The surface this antibody covers on its target, a DUF1007 family protein from Rhodospirillales, is formed by two helical stretches and nearby strands and loops. It mixes aromatic and aliphatic side chains with polar and acidic ones. All structures and binding changes here come from computation, and none has been measured experimentally.

Target sequence: MIRRFAAITLALSCLVAAQPAAAHPHVFIDNRVTFVFDGGKVTALRLHWVFDEIFSDSLLGQFDADGDGTFDKLESGAVGEGVLPNLQMFNYFTYIWIDGKQLDPIKPTDFIASADDARMVTFQMKVPLPQPVDPRTAAVAAEIYDREYYVQVDLAQQDPVLLENADGVPCSTMVRDDTESAYFGGVIIPQEISLQCRQ

Starting heavy and light variable domains: VH: EVKLEESGGGLVQPGGSMKLSCAASGFTFSRHGMNWVRQSPEKGLEWVAEIKSKLENYAIYYAESVKERFTILRDDSKSSVYLQMNSLRAEDTGIYYCSRLPPGFIFLDQKGGAVWGAGTTVTVSS VL: DIQMTQSPTSLSASVGETVTITCRTSENVILLVTWYQQKQGKSPQVLVYNANNLMDGVPSRFSGSGSGTQYSLKINSLQPEDFGTYYCQHNFDPPVTFGGGTKLEIK

Predicted starting complex, target first:
């Protein structure tokens, strides 16, 4: 019994060392999503991703050619050319549902990479819908997450979901935990973003 | 030109000690994790140790076969990484490469990223 | 530790043939697989990174593929300069491990 308690103490040390690193992410994204309206209908989602300090430094090290700690228009274009083909293999971490039907494929546009004074890198991109969607008559939902959990995507604490050009549209944003899609033994729970509108 | 240059190899008796050095040039050394990889005819390529960058708090990882006998160190001011090898065994014999291995995330990629030195030979023999 | 099981261990083929080298991982490594070519007396050189991205300057007859736990390097229309030893490697998490190698001999 005493040796089993000592082995439990050693096993706790070994369990910490033996914990699979595959259960923790390597990159963190602080995500903000905007529903883009035109004429009372949703035409696109706009994604705003702020990367963690380590990944941000790697992006600056690779793409900040003049070393000024930010991206000009040419450097932003080079970032897009360098990362978007690889992101496509992960569906840009973006899953959009119109009346329960997943939009597939998606093709982000208007990619912009930037960095702030703290050297935190931001990606902004637009995901157009194939047709404008009236959110009063069709359910619009999205989830932004990595199914492999190599990247952790969290909604921003301030203004996580916004509306653009939605004057007079009787819609509000909703966020819920999609526990039905939990994976890695329930450790990873995607967040669903949606619109709720009055008729 | 990106270069890695190992030194410090040679002949050593079992139970002995040896320190390998690696000098880096042509890239921002302090931003990269650095690795030692060894090669023998019996085992092929075998990863030995890694030391992460300053941003990752210089985290250190060892292969189980060398743990507690080898110590990896870096000096960012000299753009250098070292491998202190103690209690050497015959199975430690091989060519030791200093390497900047490919990064661990696929959509941030420095076009393969990997750089290897020419290697330094360590022979552990009576 | 993630095991990398590389096959075949050795391979003989004629110029102009197509060969495939496979690497099976004991866990999902999320495309973080690198393929190396090593010529005798030289250090390894990257051919393919992140499973399917060809290193600049590597001939287009080389290609990588796979996902999850199964990865392949394909060499179309073998040339005399392609003989040597090929290794796969994961760089998902420490310890980083290598496949056992494939010695490719040209007849």
């Amino acid at each position: 019994m005493i040796r089993r308690f000592a082995a439990i103490t050693l096993a706790l040390s070994c369990l910490v060392a033996a914990q699979p690193a595959a259960a923790h992410p390597h990159v963190f994204i602080d995500n903000r999503v905007t529903f883009v309206f035109d004429g009372g209908k949703v035409t696109a989602l706009r994604l705003h991703w702020v990367f963690d300090e380590i990944f941000s430094d790697s992006l600056l090290g690779q793409f900040d050619a003049d070393g000024d700690g930010t991206f000009d228009k040419l450097e932003s274009g080079a970032v897009g050319e360098g990362v978007l083909p690889n992101l496509q293999m992960f569906n840009y971490f973006t899953y959009i549902w119109i009346d329960g039907k997943q939009l597939d494929p998606i093709k982000p546009t208007d990619f912009i990479a930037s960095a702030d004074d703290a050297r935190m890198v931001t990606f902004q991109m637009k995901v157009p819908l194939p047709q404008p969607v009236d959110p009063r008559t069709a359910a619009v939902a999205a989830e932004i997450y990595d199914r492999e959990y190599y990247v952790q995507v969290d909604l921003a604490q301030q203004d996580p979901v916004l509306l653009e050009n939605a004057d007079g549209v009787p819609c509000s944003t909703m966020v819920r935990d999609d526990t039905e899609s939990a994976y890695f033994g329930g450790v990873i729970i995607p967040q669903e973003i949606s619109l709720q509108c009055r008729q | 030109e990106v270069k890695l240059e190992e030194s410090g190899g040679g002949l050593v008796q079992p139970g002995g000690s040896m320190k390998l050095s690696c000098a880096a040039s042509g890239f921002t050394f302090s931003r990269h994790g650095m690795n030692w990889v060894r090669q023998s005819p019996e085992k092929g390529l075998e990863w030995v140790a890694e030391i992460k960058s300053k941003l990752e708090n210089y985290a250190i990882y060892y292969a189980e076969s060398v743990k507690e006998r080898f110590t990896i160190l870096r000096d960012d001011s000299k753009s250098s990484v070292y491998l202190q090898m103690n209690s050497l065994r015959a199975e430690d014999t091989g060519i030791y490469y200093c390497s900047r291995l490919p990064p661990g995330f696929i959509f941030l990629d420095q076009k393969g990223g990997a750089v290897w030195g020419a290697g330094t030979t360590v022979t552990v023999s009576s | 530790d993630i095991q990398m099981t590389q096959s075949p261990t050795s391979l003989s083929a004629s110029v102009g043939e197509t060969v495939t080298i496979t690497c099976r991982t004991s866990e999902n490594v999320i495309l973080l697989v690198t393929w190396y070519q090593q010529k005798q007396g030289k250090s390894p050189q990257v051919l393919v990174y992140n499973a399917n991205n060809l290193m600049d300057g590597v001939p287009s007859r080389f290609s990588g593929s796979g996902s999850g736990t199964q990865y392949s390097l394909k060499i179309n229309s073998l040339q005399p300069e392609d003989f040597g030893t090929y290794y796969c490697q994961h760089n998902f998490d420490p310890p980083v491990t290598f496949g056992g190698g494939t010695k490719l001999e040209i007849k």

Residues are numbered sequentially along each chain, not by an antibody scheme. Each round is compared with the parent, the best design so far.

## Round 1: heavy 110

Q: What does heavy Gln110Asp do in CDR-H3?

A: It is predicted to leave binding about the same, so the parent stays. Both side chains only graze target Gln62, which heavy Leu108 now also contacts. The position seems peripheral enough to tolerate a negative charge.

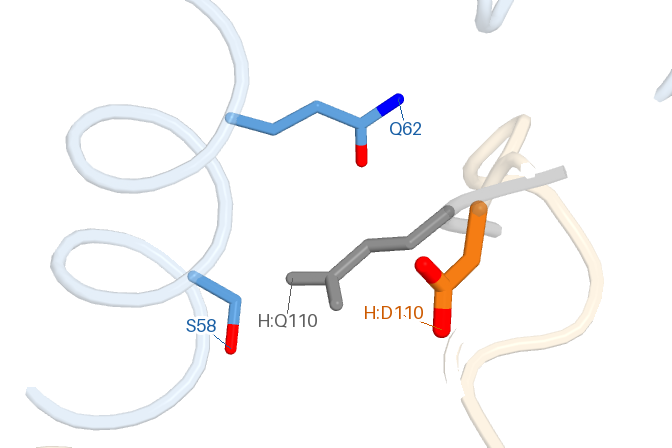
Heavy Gln110Asp near target Ser58 and Gln62, with the old side chain gray, the new one orange and target residues blue. Only one of the repeated predictions is pictured each time, with dashes for its possible hydrogen bonds; a bond that most other predictions lack is treated as absent in the text.

## Round 2: heavy 106

Q: How does heavy Ile106Thr fare in the same loop?

A: It is predicted to weaken binding greatly and is dropped. Isoleucine rests against target Phe90, while the variant cannot be placed reliably on the target. Threonine is also branched, but smaller and more polar, which probably suits an aromatic neighbor less well.

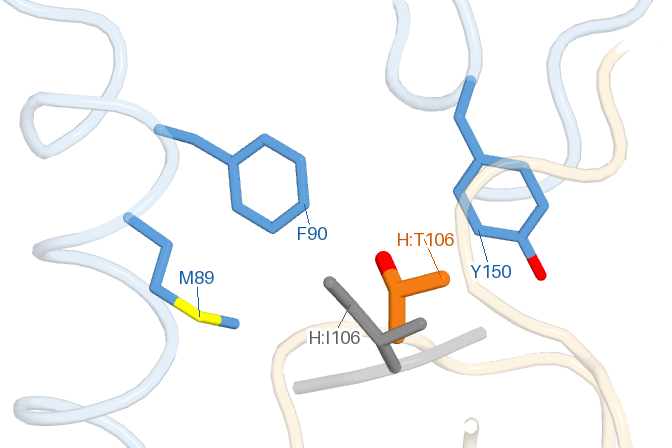
Heavy Ile106Thr with target Met89, Phe90 and Tyr150.

## Round 3: heavy 105

Q: What follows from heavy Phe105Val, one residue earlier?

A: The change is computed to be unfavorable, and phenylalanine stays. Its ring lies against target Val27 and Phe55. The variant's position on the target is uncertain, but valine may be too short to reach both.

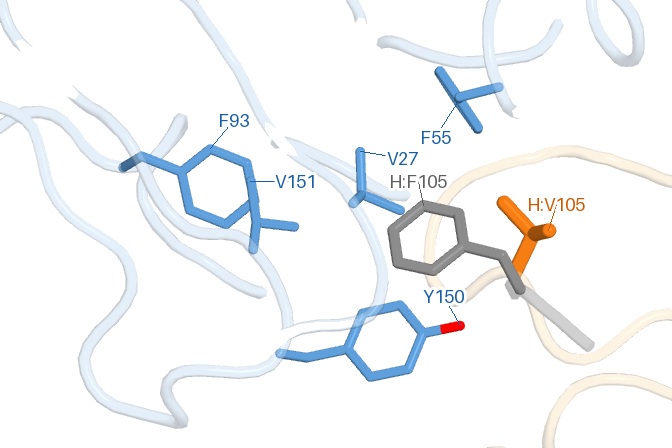
Heavy Phe105Val with target Val27, Phe55 and Tyr150.

## Round 4: heavy 108

Q: What happens with heavy Leu108Trp, also in CDR-H3?

A: It is predicted to destabilize the complex severely, so the parent stands. Leucine nestles against target Phe55 and Leu59 on a helix. No dependable arrangement emerges for tryptophan, so crowding by its bulky rings is only a plausible explanation.

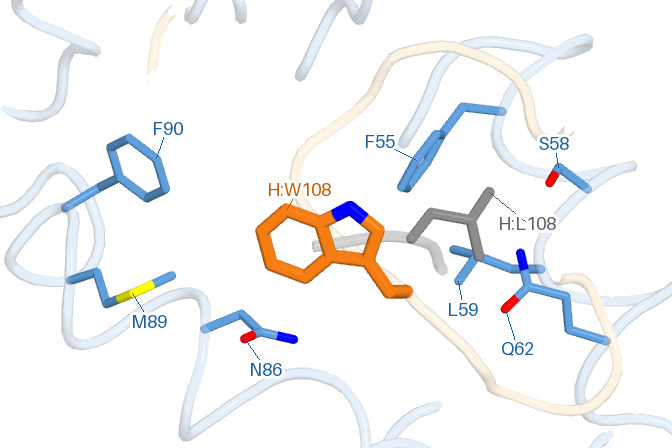
Heavy Leu108Trp with target Phe55, Leu59 and Gln62.

## Round 5: heavy 104 and light 52

Q: What comes of heavy Gly104Val + light Asn52Gln, in CDR-H3 and CDR-L2?

A: The pair is predicted to strengthen binding, and both changes enter the parent. Valine keeps glycine's backbone hydrogen bond to target Tyr150, and glutamine, like asparagine, only brushes target Met89. Heavy Phe107 gains contact with target Val151. Valine might steady the loop by restricting its backbone, but neither change is tested alone, so neither can take the credit.

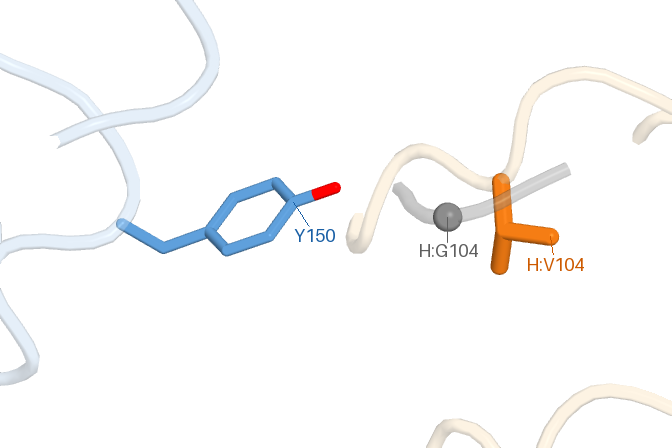
Heavy Gly104Val beside target Tyr150.

## Round 6: heavy 109

Q: How does this parent respond to heavy Asp109Gln in CDR-H3?

A: Binding is predicted to weaken, and the change is set aside. Both residues lie against target Gly82 and hydrogen-bond to it backbone to backbone. The backbone hydrogen bond to target Gln62 is lost here, while heavy Lys111 forms one instead. Light Leu31 replaces light Ile30 against target Phe90, and light Gln52 settles against target Met89. These trades do not clearly explain the result.

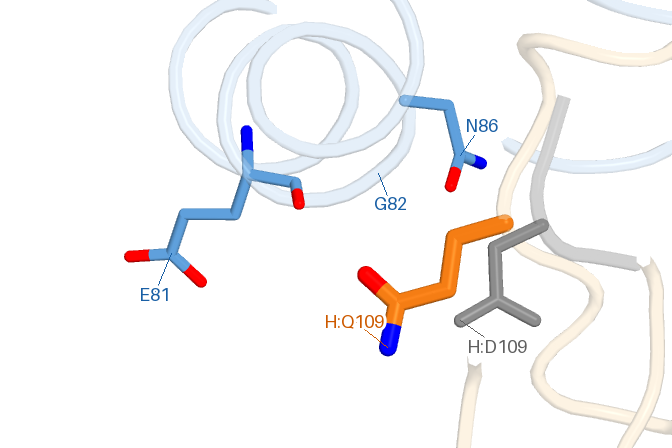
Heavy Asp109Gln with target Glu81, Gly82 and Asn86.

## Round 7: heavy 105

Q: What about heavy Phe105Met?

A: It is predicted to destabilize the complex and is not kept. Methionine still reaches target Val27 and Phe55, but trades target Ser58 for contact and a backbone hydrogen bond with target Tyr150. Despite some new contacts elsewhere, heavy Phe107 loses target Val151 and light Ile30 loses target Phe90. A flexible chain may brace this site less well than a flat ring.

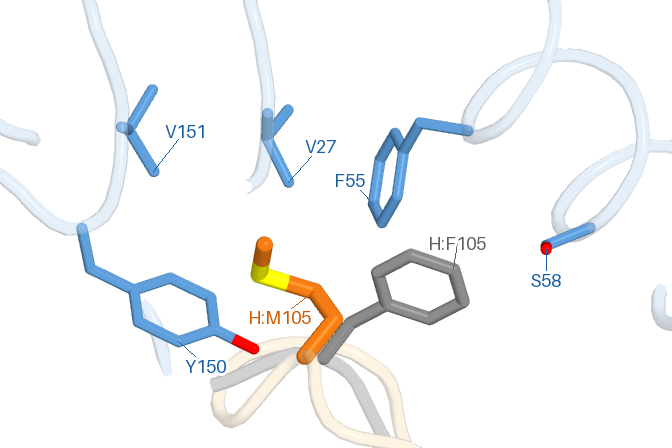
Heavy Phe105Met with target Val27, Phe55, Ser58 and Tyr150.

## Round 8: heavy 105

Q: And heavy Phe105Tyr?

A: This change is computed to be favorable and joins the parent. Tyrosine preserves the ring's contacts with target Val27, Phe55 and Ser58, and adds a hydrogen bond to that serine. The likely lesson is that a hydroxyl helps when it finds a partner without disturbing the existing fit.

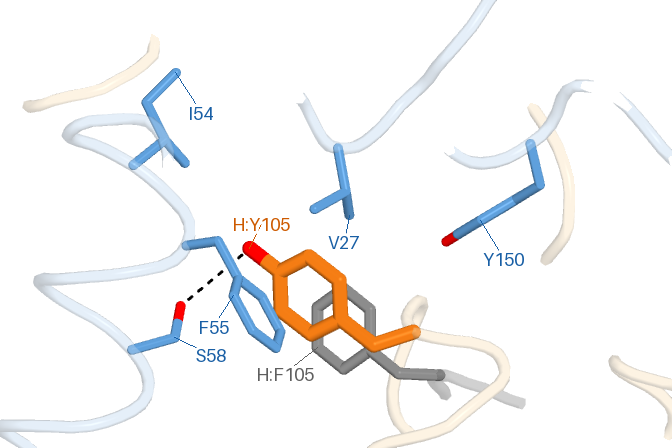
Heavy Phe105Tyr with target Val27, Phe55 and Ser58.

## Round 9: light 53

Q: What does light Asn53Tyr do in CDR-L2?

A: It is predicted to weaken binding, so asparagine remains. Asparagine only skims target Asn86, whereas tyrosine hydrogen-bonds to it. However, heavy Phe107 loses contact with target Val83. The new bond may come at the price of hydrophobic packing nearby.

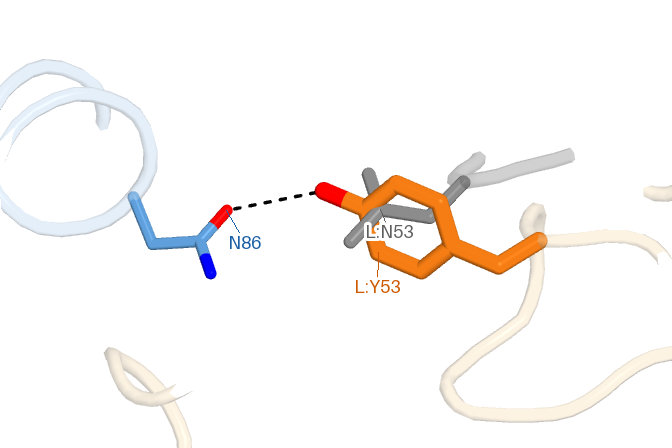
Light Asn53Tyr beside target Asn86.

## Round 10: light 50

Q: How does light Asn50Ser fare in that loop?

A: It is computed to be highly unfavorable and is discarded. Asparagine makes only glancing contact with target Asn86, and serine has no consistent partner on the target. Heavy Tyr105 loses its hydrogen bond to target Ser58, and heavy Phe107 loses target Val83. This suggests that the asparagine helps hold CDR-H3 in position.

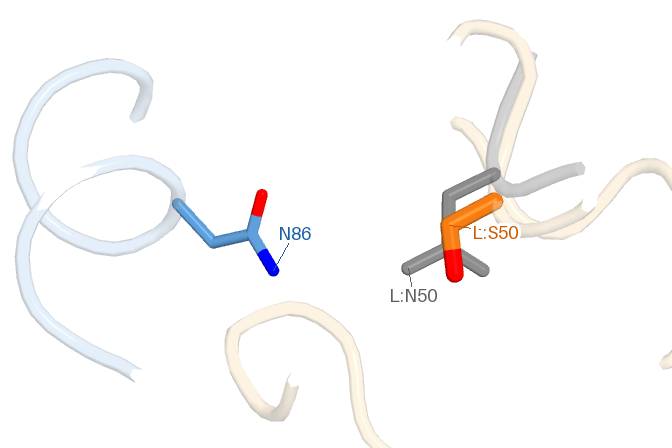
Light Asn50Ser near target Asn86.

## Round 11: heavy 108

Q: What is the effect of heavy Leu108Ile?

A: Binding is predicted to weaken sharply, and leucine stays. In this parent it meets target Phe55, Leu59 and Phe63, and isoleucine misses Phe63. The hydrogen bond from heavy Tyr105 to target Ser58 also disappears, though heavy Gln110 now contacts and hydrogen-bonds to target Gln62. Together with tryptophan's result, this implies that shape matters here beyond hydrophobicity.

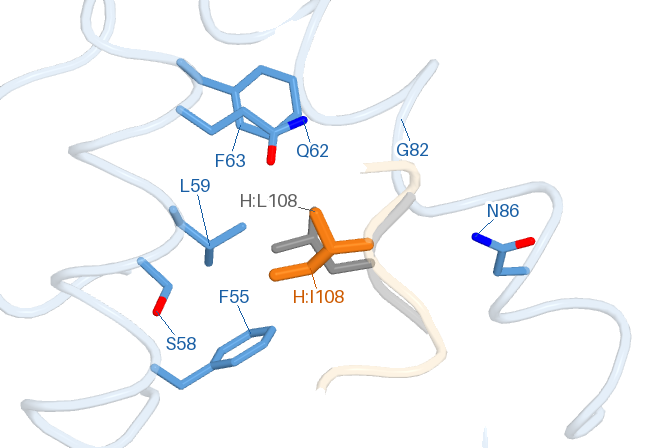
Heavy Leu108Ile with target Phe55, Leu59 and Phe63.

## Round 12: heavy 107

Q: What happens with heavy Phe107His in CDR-H3?

A: It is predicted to destabilize the complex greatly and goes no further. Phenylalanine sits among target Phe51, Phe55, Val83, Asn86, Leu87, Phe93 and Val151, a largely nonpolar pocket. The variant has no trustworthy placement, but burying histidine's smaller, polar ring there would probably be costly.

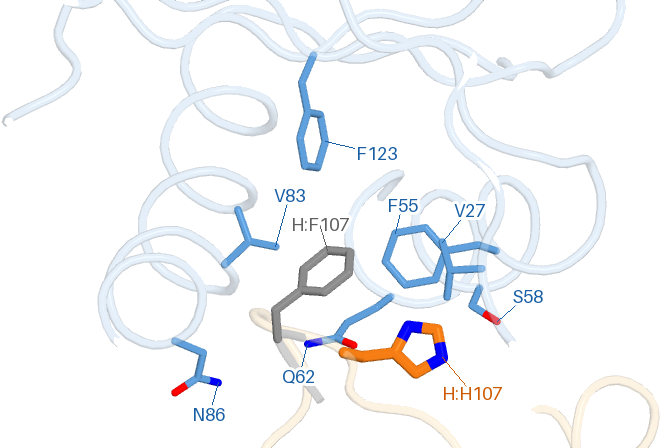
Heavy Phe107His, laid onto the parent's pose, with target Phe55, Val83 and Asn86.

## Round 13: heavy 105

Q: What does heavy Tyr105Ala do?

A: The change is computed to be strongly unfavorable, so tyrosine is retained. Alanine gives up target Val27 and Ser58, hydrogen bond included, and hardly reaches target Phe55. Heavy Val104 now leans on target Tyr150 but loses its backbone hydrogen bond there. Heavy Phe107 loses target Val151, and heavy Leu108 loses target Phe63. The ring appears to support its neighbors as well.

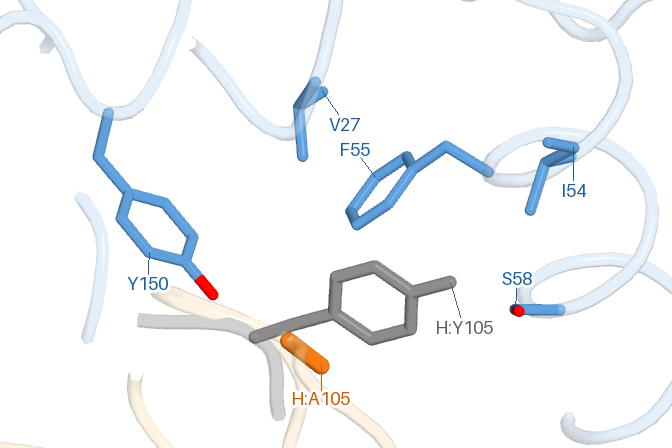
Heavy Tyr105Ala with target Val27, Phe55 and Ser58.

## Round 14: heavy 109

Q: What does heavy Asp109Gln do in the current parent?

A: It is predicted to strengthen binding greatly and is adopted. Glutamine keeps aspartate's interactions with target Gly82 and, this time, the backbone hydrogen bond to target Gln62. Heavy Lys111 gains contact with target Gln62 and Phe63, and light Asn53 hydrogen-bonds to target Asn86.

This parent differs from that of round 6 only by heavy Phe105Tyr, so losing the negative charge cannot be the whole explanation. Tyrosine may seat the loop in a way that lets glutamine help.

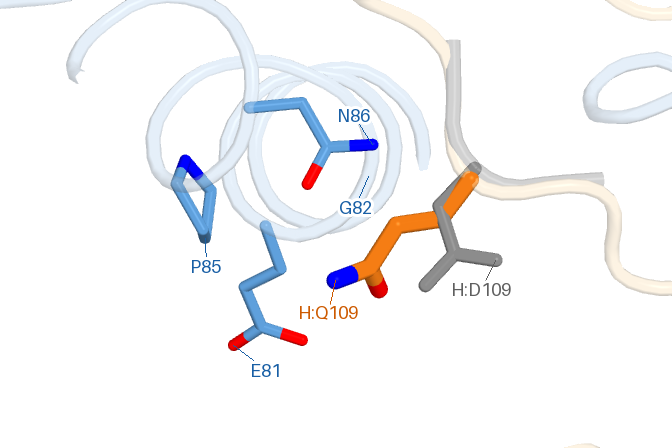
Heavy Asp109Gln with target Glu81, Gly82, Pro85 and Asn86.

## What the target wants

The best design carries heavy Gly104Val + Phe105Tyr + Asp109Gln and light Asn52Gln. Its modelled interface is confident, and it is predicted to bind far more strongly than the starting antibody.

Final sequences: VH: EVKLEESGGGLVQPGGSMKLSCAASGFTFSRHGMNWVRQSPEKGLEWVAEIKSKLENYAIYYAESVKERFTILRDDSKSSVYLQMNSLRAEDTGIYYCSRLPPVYIFLQQKGGAVWGAGTTVTVSS VL: DIQMTQSPTSLSASVGETVTITCRTSENVILLVTWYQQKQGKSPQVLVYNAQNLMDGVPSRFSGSGSGTQYSLKINSLQPEDFGTYYCQHNFDPPVTFGGGTKLEIK

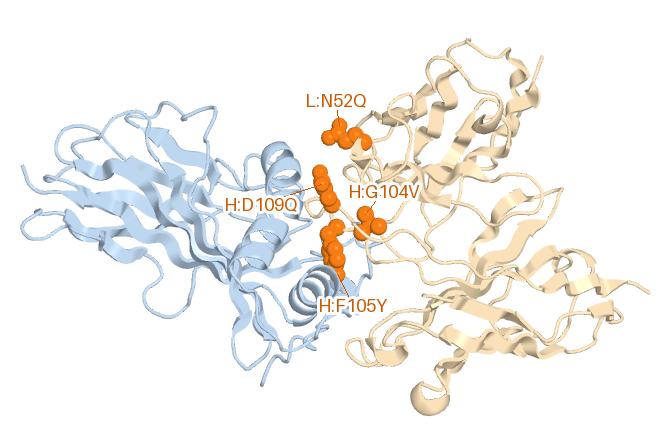
The final complex, with the target pale blue, the binder pale orange and side chains that differ from the start as orange spheres.

The predictions favor an interface centered on heavy CDR-H3. Position 105 does best with tyrosine, whose ring meets target Val27 and Phe55 and which hydrogen-bonds to target Ser58. They favor isoleucine at heavy 106 against target Phe90, phenylalanine at heavy 107 in the nonpolar pocket, and leucine at heavy 108 against target Phe55, Leu59 and Phe63.

Around this core, they favor asparagine at light 50 and 53, heavy Val104 and light Gln52 as a pair, and heavy Gln109 only alongside heavy Tyr105. Heavy 110 accepts glutamine or aspartate. The salt bridge from heavy Arg31 to target Asp57 and the CDR-L1 contacts with target Glu148 and Tyr150 appear in both the starting and final designs, but are not tested.

The predictions argue against removing the ring at heavy 105, putting polar residues at heavy 106 or 107, enlarging or rebranching heavy Leu108, shortening light Asn50, and gaining a peripheral hydrogen bond at the expense of core packing.